Interviewer: The starting design is a nanobody aimed at a FeoA family protein from Campylobacterales.

Target: MTLDEIIPYKPAIIKEITASGILLQKLFDMGFIEGTSIKLIRHSPLKDPIEVELLSYHITLRVNEAKAVKVSYE

Starting nanobody: QWQLVESGGGLVQAGGSLRLSCTASGFTFKIYVMGWYRQTAGNEREWVAFILSRDRLVYADSVKGRFTISRDNAKNTVYLQMNSLKPEDTAVYYCATHVIDSSDGDKYKSYWGQGTPVTVSS

The two are predicted to dock like this:
Amino acid sequence: MTLDEIIPYKPAIIKEITASGILLQKLFDMGFIEGTSIKLIRHSPLKDPIEVELLSYHITLRVNEAKAVKVSYE
Amino acid sequence: QWQLVESGGGLVQAGGSLRLSCTASGFTFKIYVMGWYRQTAGNEREWVAFILSRDRLVYADSVKGRFTISRDNAKNTVYLQMNSLKPEDTAVYYCATHVIDSSDGDKYKSYWGQGTPVTVSS
């Protein structure tokens, strides 16, 4: 499943990042790393972005960017 | 050809300290992220500490305040200083790097060392 599909507040583990190029560099700069924990904090009900907790801080991410982050509940 | 070489593992008493080293060589790509995972028997690897781009340091909650990650840029080496060790820190510690492979469509690639065992006795 992808990051935009997870249940809010239920921690998931990053399993794969399918992005490349500029998007991948953005995700790396934000701290998206295989094997780390991530938590969805809120969906925007009608619009981008989503808010996630990653590495003990909160960030916003567009839904199309979140689809490049594959996760599992373990 | 690329290499990740870990060293510094061993047996230590609870409350003691160890310093792990990981040297990366032979990579032709920019290394964006370098750090440590650990694995206990029957479990998946869990992250411990990383140096991210722009030298941002991150730690798992279970090791904050006890472990310190650092880098020697001249030697392309990262270190994990492990203080106040507990029996629950017993694991095989793996150095890892995550890169953007510009020779393969700027794709995400992960590389792993062989691991260095750490045992903390009570």

How does it sit?

Designer: Its CDR3 covers target Leu24, Phe28 and Glu34, CDR1 meets target Gln25, Phe28 and Ile33, and CDR2 reaches target Asp29, Ile33, Leu55 and Tyr57. Numbering is sequential along each chain. All structures and outcomes here are computed, with nothing measured in a lab.

Interviewer: Following Y108Q in CDR3, how does binding compare with the start?

Designer: It is predicted to be far better, making this the running best. Binder Tyr108 lies against target Ile17, Leu24, Phe28 and Glu34, hydrogen-bonding to the Glu34 backbone. Glutamine gives up Ile17 and Leu24 but bonds to the backbones of both target Phe32 and Glu34. An amide may suit this loop better than a bulky ring.

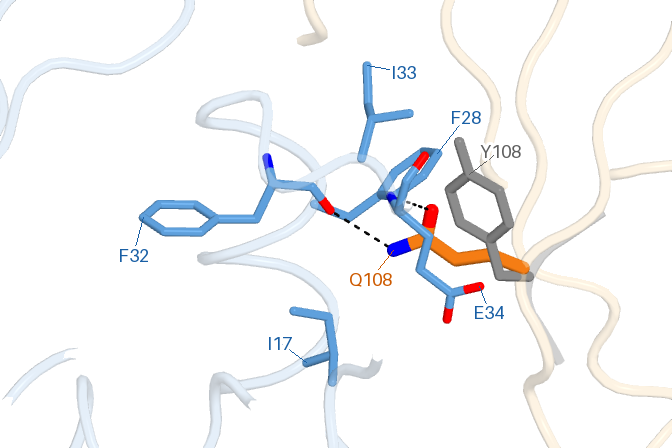
Y108Q near target Phe28, Phe32 and Glu34, with the old side chain gray, the new one orange and target residues blue. The close-ups each come from a single predicted structure, whose polar contacts are dashed; some don't hold up in repeat predictions, and the text doesn't count them.

Interviewer: Would the D55G variant bind better or worse than the running best?

Designer: Better, by prediction, so it carries forward. Neither residue at this CDR2 position keeps steady contact with the target, but binder Phe50 now meets target Leu55, and binder Arg54 settles against target Asp29. Glycine may let the loop adjust.

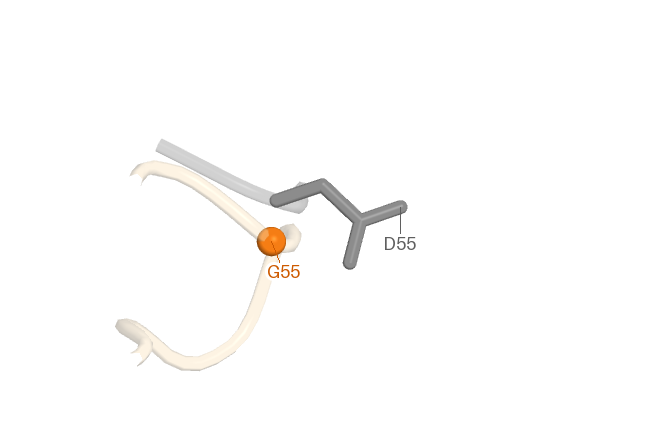
D55G, with no target residue close enough to draw.

Interviewer: Does combining I31P, G55D, V99A and Q108Y gain or lose affinity?

Designer: It loses much of its predicted affinity, and no reliable pose emerges. It reverses both earlier gains and replaces binder Ile31, which rests on target Gln25 and Phe28. No single edit can be blamed.

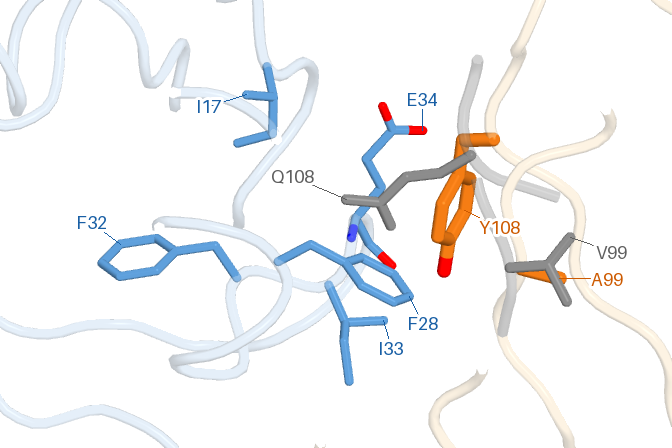
Q108Y and V99A overlaid on the earlier pose, near target Phe28, Phe32 and Glu34.

Interviewer: Is R54L in CDR2 likely to strengthen binding?

Designer: No, it is predicted to be neutral, so binder Arg54 stays. Leucine loses the salt bridge to target Asp29 but still touches that residue, suggesting this charge pair adds little.

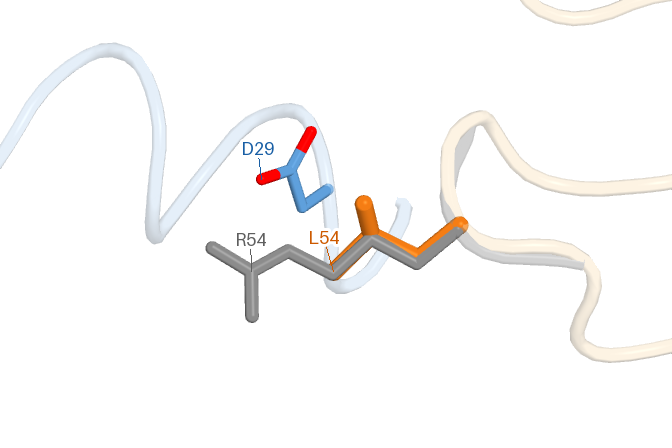
R54L beside target Asp29.

Interviewer: After I100N in CDR3, how does the binder compare?

Designer: Its modelled binding is far worse, with no dependable placement. Binder Ile100 sits against Leu24 and Phe28 on the target helix. Polar asparagine probably makes a poor partner for that hydrophobic patch.

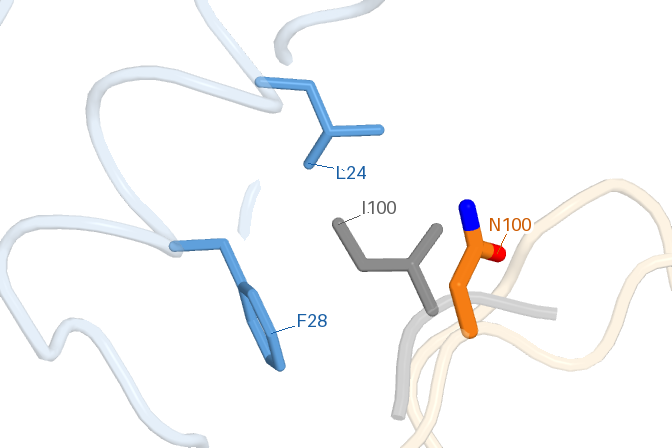
I100N overlaid on the earlier pose, beside target Leu24 and Phe28.

Interviewer: Would a variant with I31H, V99A, D104E and Q108K bind better or worse?

Designer: Far worse, the prediction says, and its pose is uncertain. Lysine cannot both donate and accept hydrogen bonds as the amide of binder Gln108 can, and histidine changes a contact with the target helix. Either could matter, but the edits aren't separated.

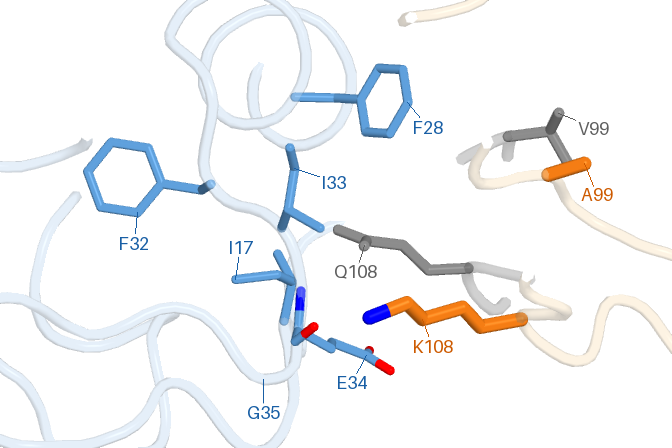
Q108K and V99A overlaid on the earlier pose, near target Phe28, Phe32 and Glu34.

Interviewer: Does L52I in CDR2 gain or lose affinity?

Designer: It loses predicted affinity. Binder Leu52 rests on target Gly31, whereas isoleucine meets target Met30 and Tyr57. Neighbouring binder Ser53 leaves target Phe28 and shifts its hydrogen bonding to the backbone of target Asp29. Branching closer to the main chain may disturb the loop's fit.

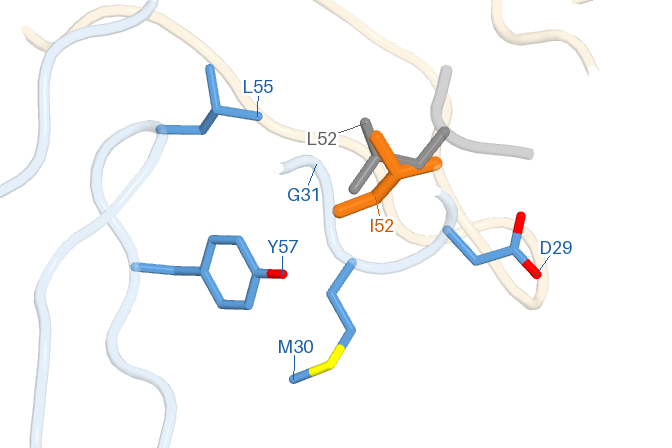
L52I among target Asp29, Met30, Gly31 and Tyr57.

Interviewer: Are V33A, V99A, D104E and Q108E together likely to strengthen binding?

Designer: No, they are expected to weaken it greatly, leaving no trustworthy pose. Shrinking binder Val33 could loosen its hold on target Phe28 and Ile33, while binder Glu108 would put negative charge beside target Glu34. Their individual effects are unknown.

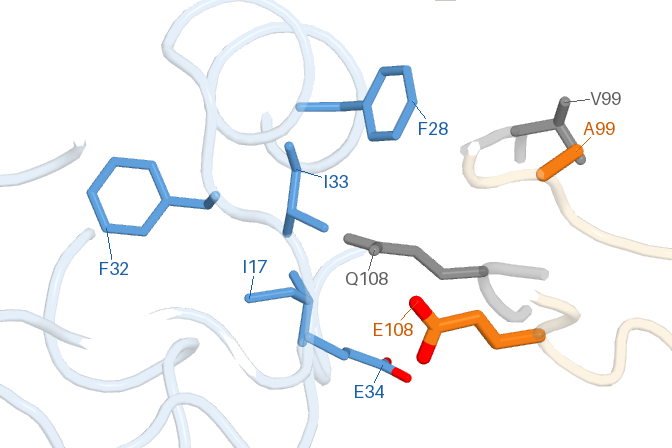
Q108E and V99A overlaid on the earlier pose, near target Phe28, Ile33 and Glu34.

Interviewer: Following L52Y, how does binding compare with the running best?

Designer: It is computed to be far worse, and the binder cannot be placed reliably. The space binder Leu52 occupies beside target Gly31 may be too tight for a ring. Taken with isoleucine's result, this suggests shape matters here.

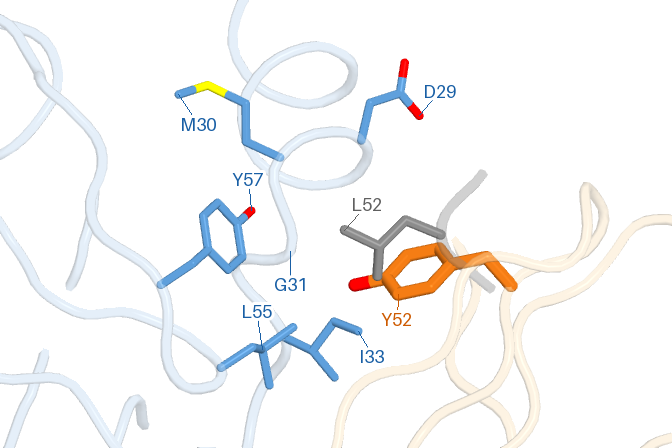
L52Y near target Met30, Gly31, Ile33 and Tyr57.

Interviewer: Would Q108Y alone bind better or worse?

Designer: Far worse in the prediction. Tyrosine recovers contact with target Ile17 and Leu24 but loses the bond to the target Phe32 backbone, and binder Lys64 loses its bond to target Ser56. The extra hydrophobic contact apparently cannot replace glutamine's fit.

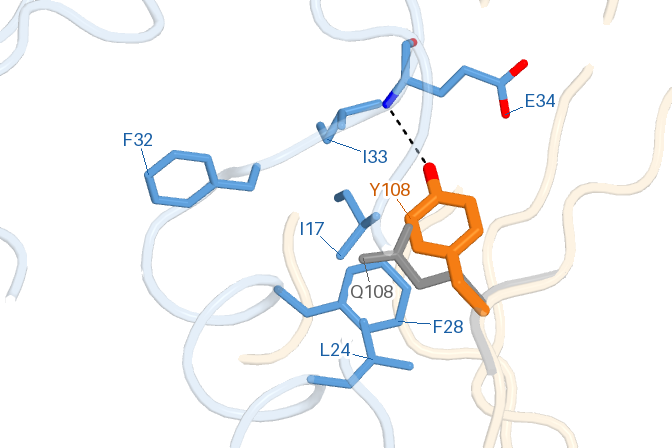
Q108Y among target Ile17, Leu24, Phe32 and Glu34.

Interviewer: Does the R54K variant gain or lose affinity?

Designer: Neither; predicted affinity is conserved, and arginine stays. Lysine touches target Asp29 without forming arginine's salt bridge. As with leucine, that bridge looks dispensable.

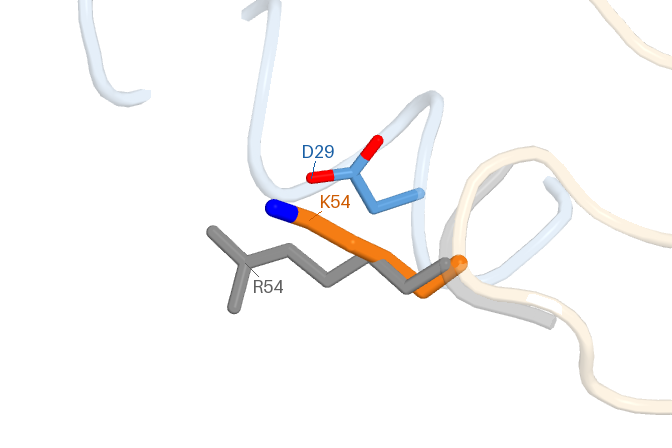
R54K beside target Asp29.

Interviewer: Is combining V33A, V99T, D104E and Q108Y likely to strengthen binding?

Designer: No, modelled binding falls sharply, with no settled pose. Q108Y is very costly alone and could account for this. Binder Val33 contacts target Phe28 and Ile33, binder Val99 only grazes Phe28, and binder Asp104 has no steady partner, but the effects of editing them remain unresolved.

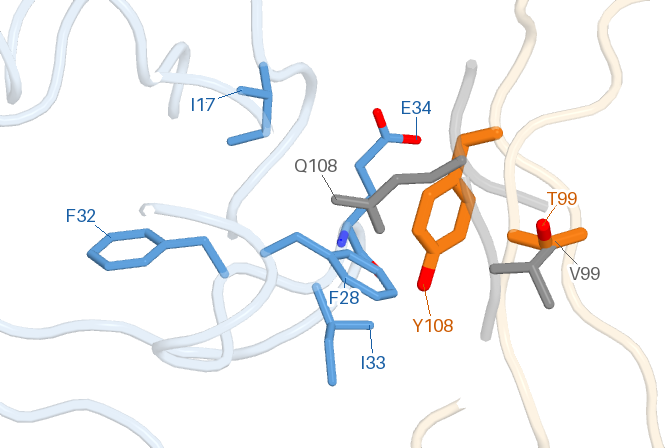
Q108Y and V99T overlaid on the earlier pose, near target Phe28, Phe32 and Glu34.

Interviewer: With I31Q, S53H, R56V and Y59M, how does the binder compare?

Designer: It is predicted to bind worse. Binder Gln31 adds hydrogen bonds to target Asp29 and the target Gln25 backbone. However, binder His53 lacks serine's bond to Asp29 and contact with target Phe28, and binder Val56 loses arginine's contact with target Tyr57. Binder position 59 stays marginal. The losses may outweigh the new bonds.

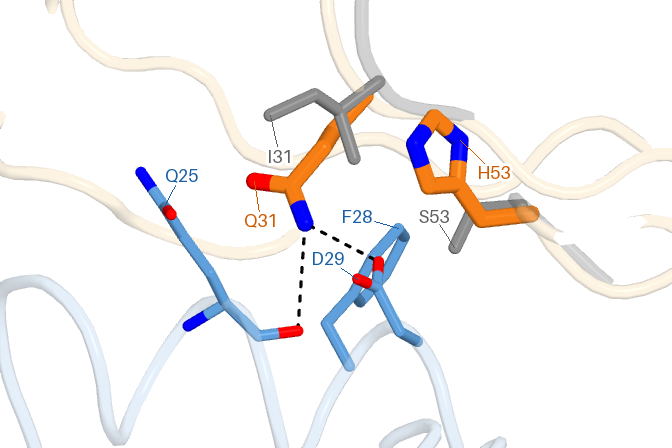
I31Q and S53H beside target Gln25, Phe28 and Asp29.

Interviewer: Would a variant with I31H, S53A, Y59Q and I100D bind better or worse?

Designer: Far worse, as computed, without a convincing pose. Binder Asp100 would bring charge against target Leu24 and Phe28, and alanine removes the hydroxyl of binder Ser53, a partner of target Asp29. The asparagine result makes I100D a suspect, though it isn't isolated.

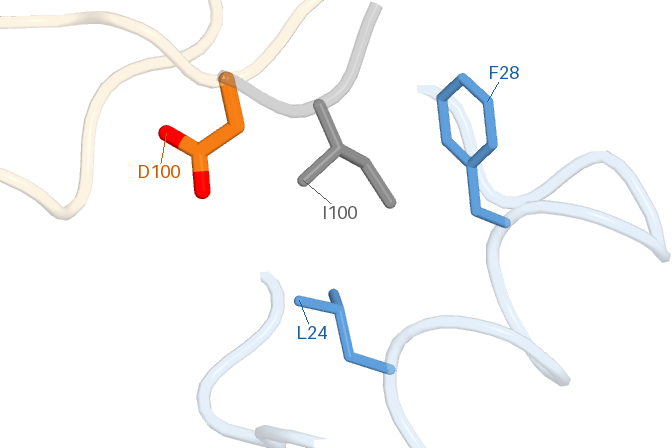
I100D overlaid on the earlier pose, beside target Leu24 and Phe28.

Interviewer: Does combining S53R, I100L, S102T and K107R gain or lose affinity?

Designer: It gains predicted affinity and becomes the running best. Binder Arg53 replaces serine's hydrogen bond to target Asp29 with a salt bridge and still touches target Phe28. Binder Leu100 keeps target Leu24 and Phe28 covered, while binder positions 102 and 107 make no lasting contact before or after. The bridge is a plausible cause, but the credit belongs to the group.

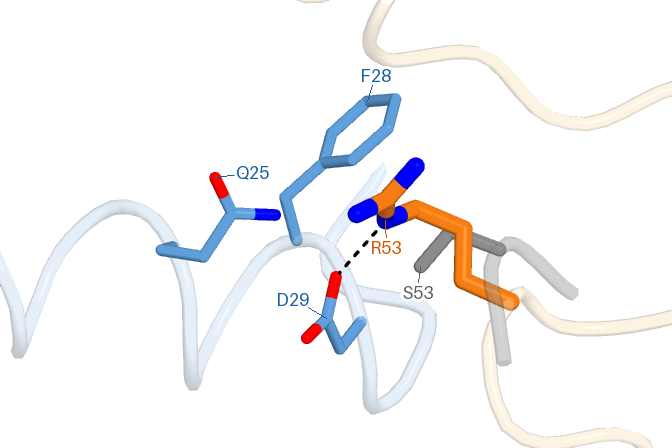
S53R beside target Gln25, Phe28 and Asp29.

Interviewer: Is Y32F in CDR1 likely to strengthen binding?

Designer: No, the expected effect is neutral, so binder Tyr32 stays. Either ring merely brushes target Phe28, and the hydroxyl seems to contribute little.

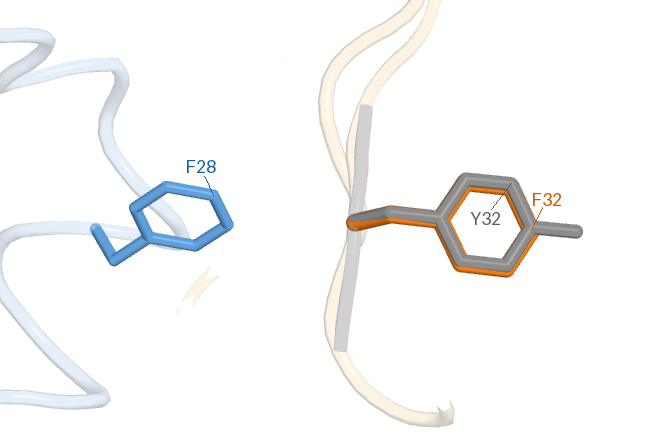
Y32F beside target Phe28.

Interviewer: Which design is best overall?

Designer: The one carrying Y108Q, D55G, S53R, I100L, S102T and K107R. It is predicted to bind far better than the start, with a confidently modelled interface.

Final nanobody: QWQLVESGGGLVQAGGSLRLSCTASGFTFKIYVMGWYRQTAGNEREWVAFILRRGRLVYADSVKGRFTISRDNAKNTVYLQMNSLKPEDTAVYYCATHVLDTSDGDRQKSYWGQGTPVTVSS

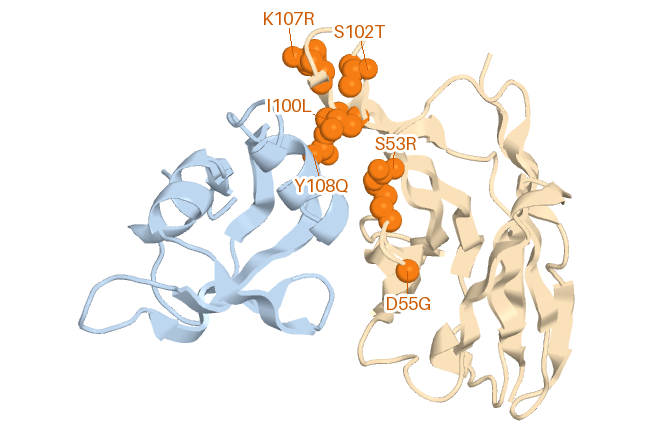
The whole final complex, with the target pale blue, the binder pale orange and side chains that differ from the start as orange spheres.

Interviewer: What does this target want from a binder?

Designer: The predictions favor glutamine at binder position 108, bonding to the backbone of target Phe32 and Glu34, and an aliphatic side chain, isoleucine or leucine, at binder position 100 against target Leu24 and Phe28. Binder Ile31 and Val33 add hydrophobic cover around that same ring.

In the binder's CDR2, they favor leucine at 52, glycine at 55 and, with less certainty, arginine at 53 facing target Asp29. Binder position 54 tolerates leucine or lysine, and 32 tolerates phenylalanine.

They argue against polar side chains at binder position 100, isoleucine or tyrosine at 52, and tyrosine at 108. Charged residues at 108 also look risky, though they appear only alongside other edits.